Interviewer: The target is a DUF736 domain-containing protein from Alphaproteobacteria: MKIGTFTKTDDGTFTGRIATLNLTADLIFQPAGDKTNDKAPDFRVVSANTNAECGAGWHEMSRNNKPYISVKIDDPSFAYPIWAALTRDDSGELSLYWDRPKAKRNDPSDTADQGETL

The starting nanobody, numbered sequentially along its chain, is: QVQLVESGGGVVQPGRSLRLSCAASGSDSYIIEMGWYRQAPGKQRELVASIFIPFGDTNYADSVKGRFTISRDNSKNTMYLQMNSLKPEDTAVYYCYADVYTASGGGYYSADTYWGQGTQVTVSS

The two are predicted to dock like this:
């Protein structure tokens, strides 16, 4: 599912918008600078509206040798993080793609630690 | 962690068809890419077909193009490989795989490949 459209600027920054039925957000993918290890993010994801850092991005390659940016976006109002892929579509447009996770999630009510609050 | 279970393998004559299924289960996992590898005796495991989940792009090995079709049921955790016009050289153990991303605290992520147990496909007269 296409959930957003982005533009790359000359400095390697991506800017764009997520627009779904219930989610609208203007985002900036800022290059993170020099990495200290290969697992560190290549990008910080920042809300253009609030300047809040809300995610991270990583350069990746599909098994069909198609480059994309793996993007994690999170917010305290989300039940789960959004994982998406930024890539060029057939028209050459930079589009953000998402699909619903298919694996069954762990049920928090299966734990025996439901109890006392302080 | 993701568990993958293949089914649909068997023994068939050349020119016949089989449909493999791969059911995925597990917790809190983002599957970015799924597909099929195969391994014939004495050979290296080779990519047969893949689907990039967010965009739906498919990829096929040259040896199976036009005969095999990968698909996914969006309402179920199931991926399929339709194998038509089977040849003796298609004889192998077929493994489904899933590439899965998770993020740990501190902004690091891990990308892991999960494998099924394999299902035998034998094409012989």
């Amino acid at each position: 599912m296409k959930i957003g459209t982005f533009t790359k600027t000359d400095d390697g920054t991506f800017t764009g918008r997520i627009a779904t039925l219930n989610l609208t957000a203007d985002l900036i993918f800022q290059p993170a600078g020099d990495k200290t290890n290969d697992k560190a993010p290549d990008f910080r994801v920042v809300s253009a509206n609030t300047n809040a850092e809300c995610g991270a991005g990583w350069h990746e390659m599909s098994r069909n040798n198609k480059p994309y940016i793996s993007v994690k976006i999170d917010d305290p109002s989300f039940a789960y993080p959004i994982w998406a892929a930024l890539t060029r579509d057939d028209s050459g447009e930079l589009s953000l793609y998402w699909d619903r996770p298919k694996a069954k999630r762990n049920d928090p009510s299966d734990t025996a630690d439901q109890g006392e609050t302080l | 962690q993701v568990q993958l279970v293949e089914s649909g393998g068997g023994v068939v004559q050349p020119g016949r068809s089989l449909r493999l299924s791969c059911a995925a289960s597990g917790s809190d996992s983002y599957i970015i890419e799924m597909g099929w590898y195969r391994q014939a005796p004495g050979k290296q495991r080779e990519l047969v077909a893949s689907i990039f989940i967010p965009f739906g792009d498919t990829n096929y090995a040259d040896s199976v193009k036009g005969r095999f079709t990968i698909s996914r049921d969006n309402s179920k955790n199931t991926m399929y490989l339709q194998m038509n016009s089977l040849k003796p050289e298609d004889t192998a153990v077929y493994y489904c795989y899933a590439d899965v991303y998770t993020a740990s605290g501190g902004g690091y992520y891990s990308a892991d490949t999960y494998w099924g147990q394999g299902t035998q496909v034998t094409v012989s007269s």

Designer: Every structure, gain, loss and tie here is a computational estimate rather than a measurement.

Interviewer: Is p.Tyr30Phe + p.Tyr109Leu predicted to make this a weaker binder?

Designer: Yes, weaker, so the starting design remains the incumbent. In CDR1, Phe30 still touches target Trp83 but loses tyrosine's hydrogen bond to that residue's backbone. In CDR3, Leu109 stays against target Trp58 but gives up a hydrogen bond to target Glu60. The binder also shifts. Losing the hydroxyls may matter, though neither substitution is isolated.

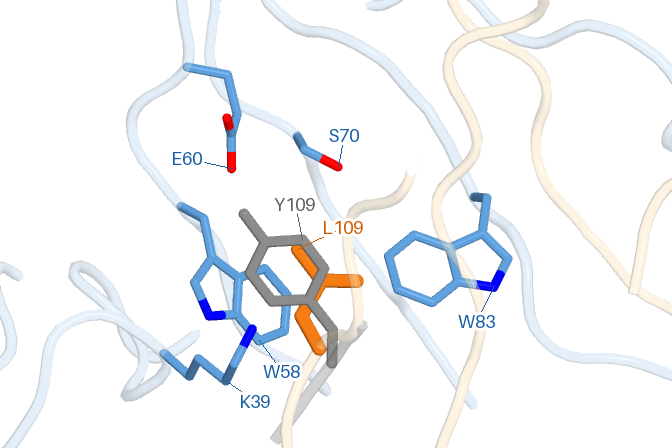
The p.Tyr109Leu site, with the old side chain gray, the new one orange, and target residues including Trp58, Glu60 and Trp83 blue. Only one of the repeated predictions is pictured each time, with dashes for its possible hydrogen bonds; the discussion ignores those that don't recur across predictions.

Interviewer: If the binder carried p.Ile32Val, would its modelled binding get stronger?

Designer: No, it is expected to stay about the same, and the incumbent stands. Ile32 in CDR1 rests against target Tyr68, whereas valine, one carbon smaller, only grazes the ring, apparently at little cost.

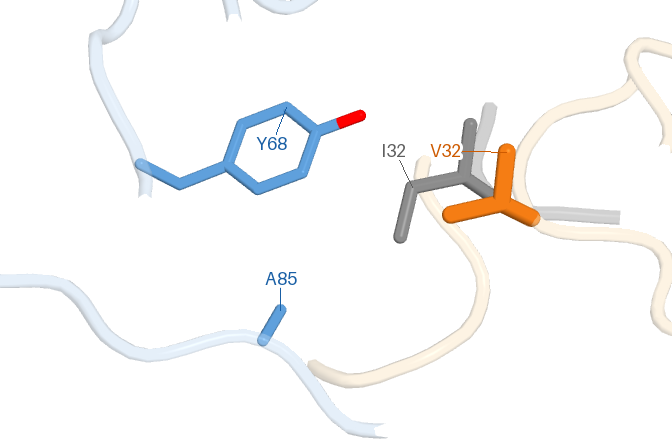
The p.Ile32Val site with target Tyr68 and Ala85.

Interviewer: Does p.Ser29Asp + p.Phe55Asn improve predicted affinity?

Designer: Yes, predicted affinity improves, and this mutant becomes the incumbent. Binder position 29 goes from brushing target Pro101 and Ala103 to having no stable contact. In CDR2, Asn55 lies against target Tyr97 as phenylalanine does. Elsewhere, binder Tyr101 gains contact with target Ser70, while binder Tyr30 loses its hydrogen bond. These contacts do not clearly explain the gain.

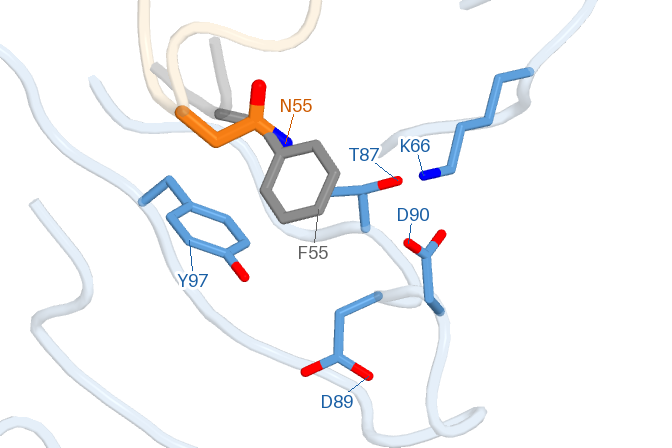
The p.Phe55Asn site with target Lys66, Thr87 and Tyr97.

Interviewer: Claim: p.Asp29Ser + p.Glu33Asp + p.Tyr108Gly is predicted to bind better than the incumbent. Agree or disagree?

Designer: Disagree; it is predicted to bind worse and is dropped. Binder Ser29 gains a backbone hydrogen bond with target Lys102, and binder Asp33 preserves the contacts with target Arg63. However, Gly108 in CDR3 lacks the ring that leans on target Lys39 and Ala40. Lost packing or a floppier loop could be responsible, but the three effects cannot be separated.

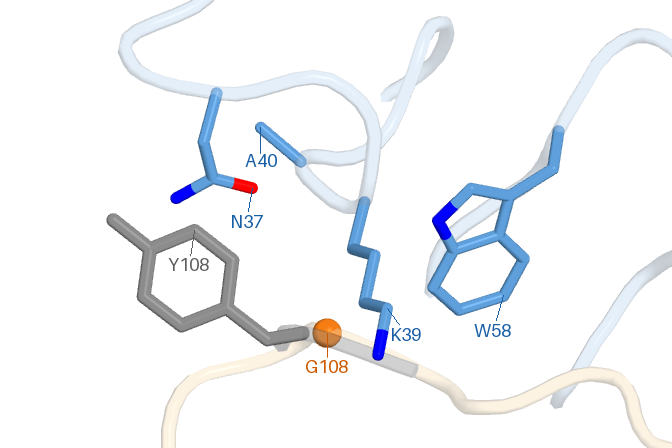
The p.Tyr108Gly site with target Asn37, Lys39, Ala40 and Trp58.

Interviewer: Does p.Asp29Ser + p.Asn55Pro weaken computed binding?

Designer: Yes, computed binding is far weaker, so neither substitution stays. The incumbent's Asn55 touches target Tyr97, but the mutant cannot be placed reliably, leaving no contacts to interpret. Proline restricts the backbone and might distort CDR2, though that is conjecture.

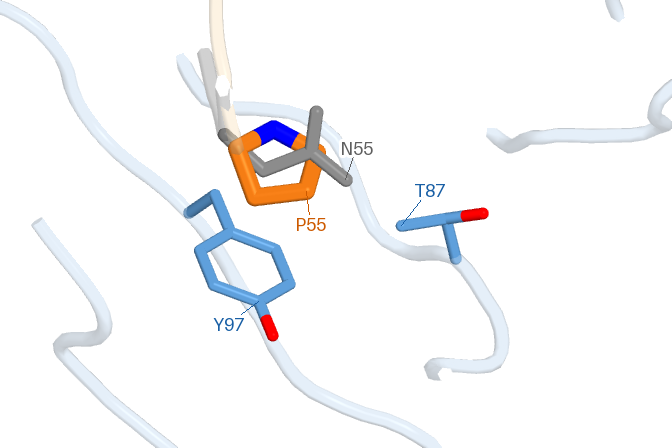
The p.Asn55Pro site with target Thr87 and Tyr97.

Interviewer: If the present incumbent carried p.Ile32Val, would predicted binding get stronger?

Designer: Yes, this time it is predicted to strengthen, and valine is carried forward. Both side chains sit against target Tyr68, while nearby binder Asp28 gains contact with target Arg105 and a hydrogen bond to its backbone. Perhaps valine lets CDR1 settle differently in this background. A neutral substitution can become useful after other positions change.

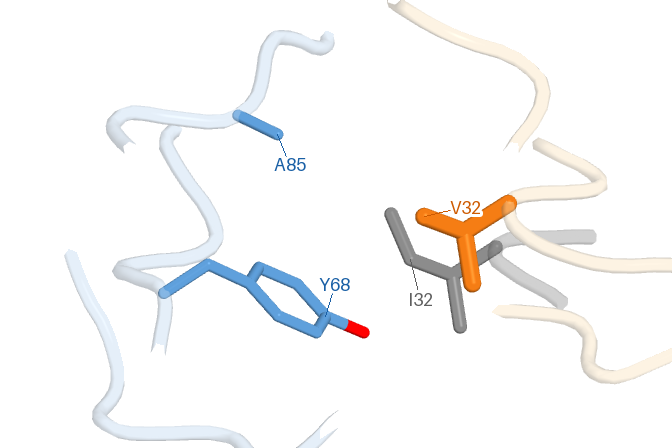
The p.Ile32Val site with target Tyr68 and Ala85.

Interviewer: Does p.Asp28Ile + p.Glu33Asp improve modelled affinity?

Designer: No, modelled affinity drops, and the incumbent stays. Binder Ile28 still touches target Arg105 but loses aspartate's hydrogen bonds to the backbone of target Lys104 and Arg105. The shorter Asp33 in the binder also loses the bond to target Arg63's backbone. Either loss of polar pairing could contribute.

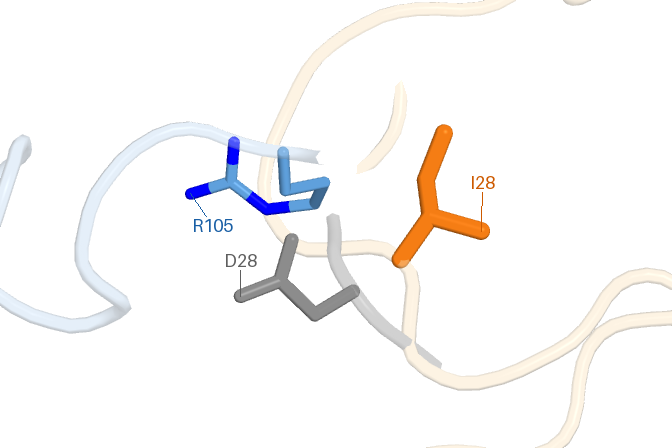
The p.Asp28Ile site with target Arg105, the old binder overlaid on the new pose.

Interviewer: Claim: p.Asp29Tyr + p.Tyr109Glu + p.Ala111Lys is a better binder in the predictions. Agree or disagree?

Designer: Agree, it is predicted to bind better and becomes the incumbent. Binder Tyr29 gives up aspartate's salt bridge with target Arg105. In CDR3, Glu109 keeps contact with target Trp58 and Trp83 and forms a salt bridge with target Lys72. Tyrosine's hydrogen bonds to target Glu60 and Lys39 go, but binder Lys111, replacing an unengaged alanine, makes a salt bridge to the former and a backbone hydrogen bond to the latter. Complementary charges plausibly help, although no substitution earns the credit alone.

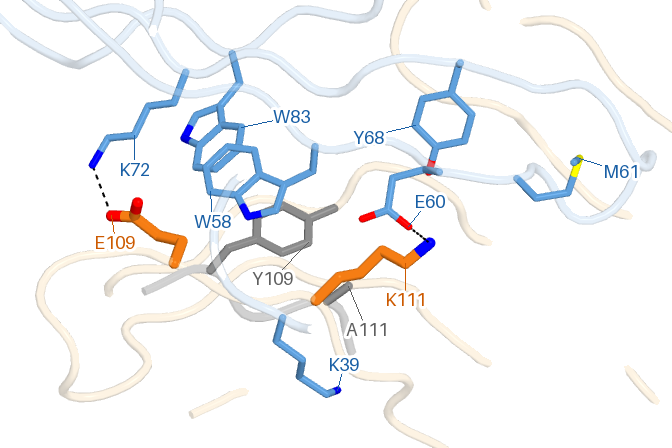
The p.Tyr109Glu + p.Ala111Lys sites with target Lys39, Trp58, Glu60, Lys72 and Trp83.

Interviewer: Is p.Pro54Leu + p.Asp57Glu + p.Glu109Tyr expected to make a weaker binder?

Designer: Yes, a much weaker one, and it is discarded. In CDR2, Leu54 extends proline's contacts with target Ala85 and Tyr97 to neighbouring residues. Binder Glu57 forms a salt bridge with target Lys66, which aspartate only brushes, but approaches the like-charged target Asp90. Binder Tyr109 loses the bridge to target Lys72. Poorer charge matching or the loss of proline's rigidity may outweigh the added contacts.

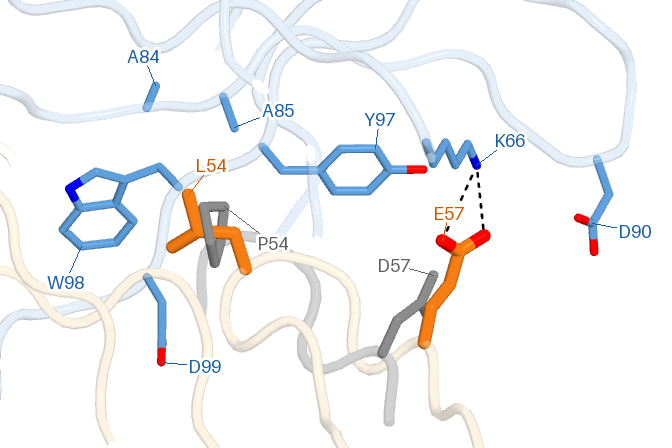
The p.Pro54Leu + p.Asp57Glu sites with target Lys66, Ala85, Asp90 and Tyr97.

Interviewer: With p.Pro54Gln + p.Glu109Asn, would computed binding get stronger?

Designer: No, it is computed to weaken sharply, so the incumbent holds. Binder Gln54 touches more of the target and adds a backbone hydrogen bond with target Met1. Neutral Asn109 in CDR3 retains target Trp58 but loses Lys72 and Trp83. Again binder Pro54 and Glu109 are replaced together, so their separate importance is unresolved.

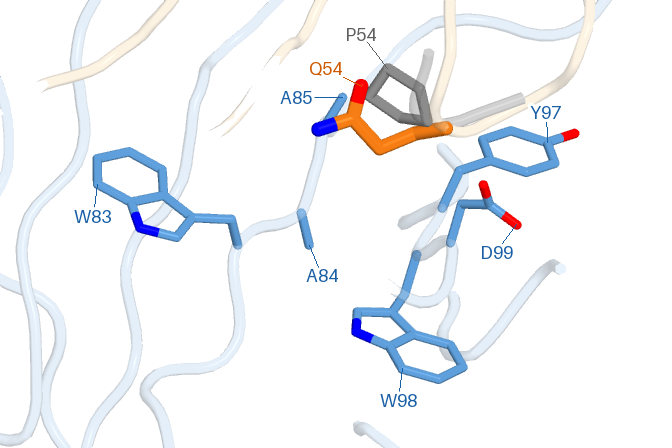
The p.Pro54Gln site with target Ala84, Ala85, Tyr97 and Trp98.

Interviewer: Does p.Tyr101Ile improve predicted affinity?

Designer: No, predicted affinity falls steeply, and tyrosine stays. In CDR3, Tyr101 nestles against target Trp58, Ser70 and Trp83 and hydrogen-bonds to target Glu60 and Ser70. Isoleucine keeps only the Trp83 contact, and the binder moves. This patch seems to suit an aromatic ring with a polar tip.

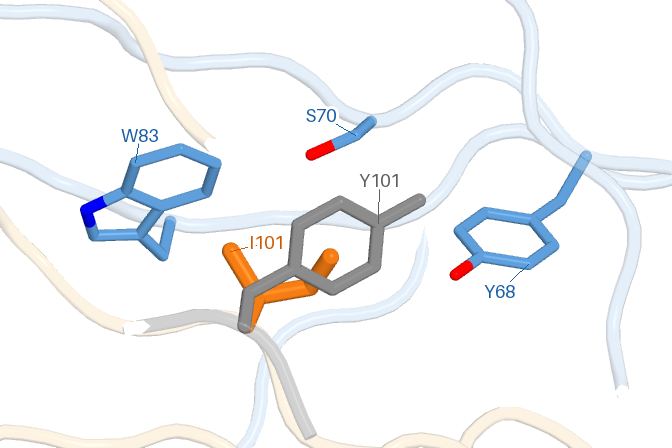
The p.Tyr101Ile site with target Tyr68, Ser70 and Trp83, the old binder overlaid on the new pose.

Interviewer: Claim: p.Tyr101Val is modelled to bind better than the incumbent. Agree or disagree?

Designer: Disagree; modelled binding is worse, and the mutant is set aside. Valine likewise touches only target Trp83 and cannot supply tyrosine's hydrogen bonds. Its penalty is smaller than isoleucine's, which the contacts at this position do not explain.

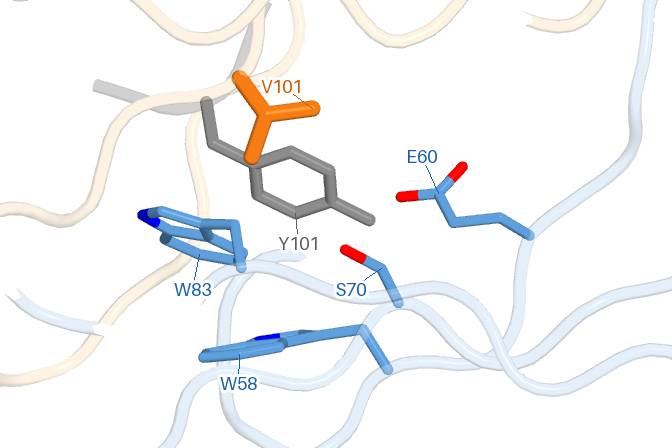
The p.Tyr101Val site with target Trp58, Glu60, Ser70 and Trp83.

Interviewer: Does p.Gly26Phe + p.Tyr101Gln make for weaker predicted binding?

Designer: Yes, the prediction is weaker, so neither is kept. Binder Phe26 just skims target Lys104, where glycine has no lasting contact. Binder Gln101 keeps a hydrogen bond to target Ser70 and contact with target Trp83, but loses Trp58 and Glu60. Polarity alone appears not to replace tyrosine, although the other substitution could contribute.

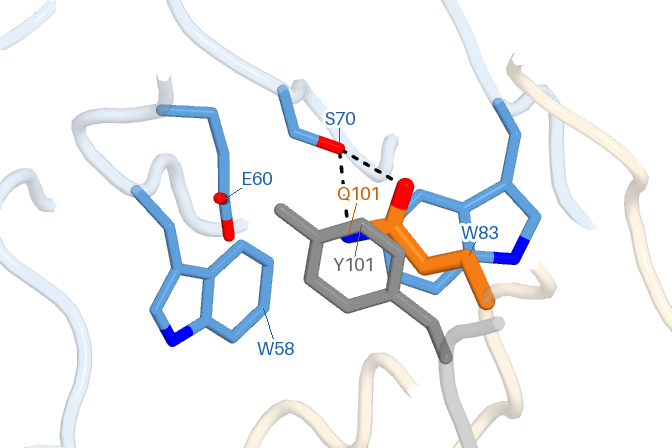
The p.Tyr101Gln site with target Trp58, Glu60, Ser70 and Trp83.

Interviewer: If the binder carried p.Tyr30Asp + p.Asn59Leu + p.Tyr101Thr, would modelled binding strengthen?

Designer: No, it is expected to weaken greatly, and the incumbent remains. Binder Asp30 hardly reaches target Trp83, while binder Thr101 touches only that residue. Leu59 in CDR2 meets target Asn64 as asparagine does. The binder shifts, plausibly because two rings that lie against target Trp83 disappear together.

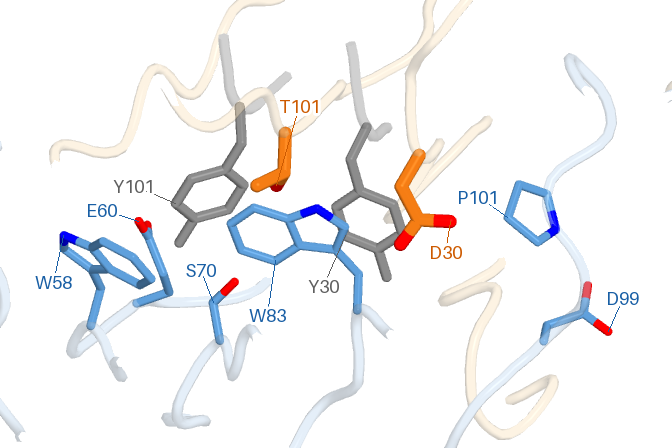
The p.Tyr30Asp + p.Tyr101Thr sites with target Trp58, Glu60, Ser70, Trp83 and Pro101.

Interviewer: Does p.Asp99Tyr improve the binder's computed affinity?

Designer: No, computed affinity drops a long way, so aspartate is retained. Binder Asp99 in CDR3 forms a salt bridge with target Arg63, whereas tyrosine touches target Ser62 instead. The binder repositions, its Glu33 no longer rests against that arginine, and its framework Tyr37 loses a hydrogen bond to it. A bulky neutral ring probably disrupts the network around the positive charge.

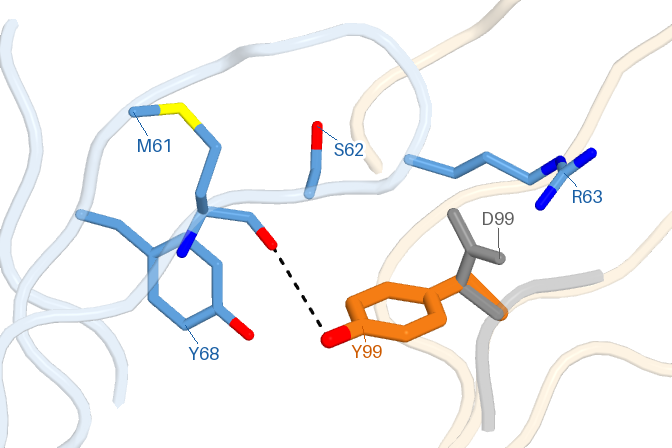
The p.Asp99Tyr site with target Ser62, Arg63 and Tyr68, the old binder overlaid on the new pose.

Interviewer: Claim: p.Asn55Val + p.Ser110Thr is predicted to bind better than the incumbent. Agree or disagree?

Designer: Disagree; predicted binding is about equal, and the incumbent is unchanged. Binder Val55 preserves the contact with target Tyr97, and binder Thr110 the one with target Lys39. Framework Lys76 loses its links to target Asp99 and Arg100 with no evident net cost.

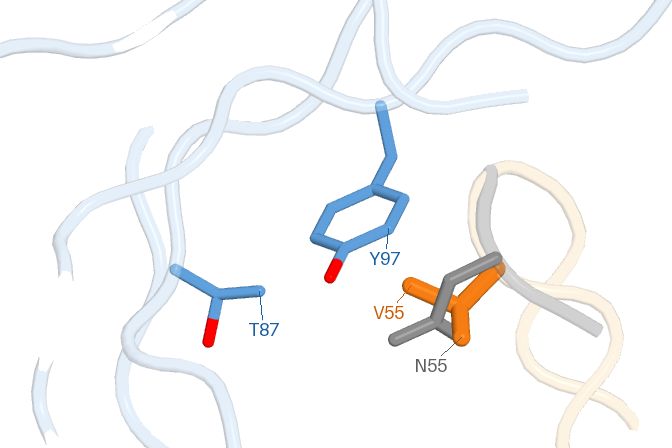
The p.Asn55Val site with target Thr87 and Tyr97.

Interviewer: Which design is best overall?

Designer: The incumbent, carrying p.Ser29Tyr + p.Ile32Val + p.Phe55Asn + p.Tyr109Glu + p.Ala111Lys relative to the start. It is predicted to bind far better than the starting design, with a confidently modelled interface.

Its sequence is: QVQLVESGGGVVQPGRSLRLSCAASGSDYYIVEMGWYRQAPGKQRELVASIFIPNGDTNYADSVKGRFTISRDNSKNTMYLQMNSLKPEDTAVYYCYADVYTASGGGYESKDTYWGQGTQVTVSS

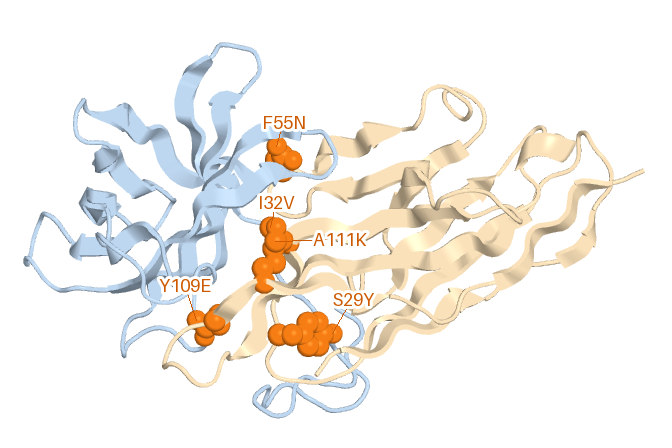
The whole final complex, target pale blue and binder pale orange, with side chains that differ from the start as orange spheres.

Interviewer: What does this target want from a binder?

Designer: The predictions most clearly favor two CDR3 residues, each supported by single substitutions. Binder Tyr101 offers a ring to target Trp58 and Trp83 and hydrogen bonds to target Glu60 and Ser70. Binder Asp99 offers a compact negative charge to target Arg63, which binder Glu33, Tyr37 and Thr113 also engage.

With less certainty, because the substitutions come in groups, they favor binder Glu109 opposite target Lys72 and binder Lys111 opposite target Glu60. The same caution applies to keeping binder Tyr30 against target Trp83, binder Pro54 against target Ala85 and Tyr97, and binder Tyr108 beside target Ala40. Binder Val32 suits target Tyr68 in some backgrounds, and binder position 55 accepts asparagine or valine.

The predictions argue against smaller, nonaromatic residues at binder position 101, a bulky neutral one at 99 and, tentatively, proline at 55. They favor preserving the aromatic contacts and matched charges over simply touching more of the target.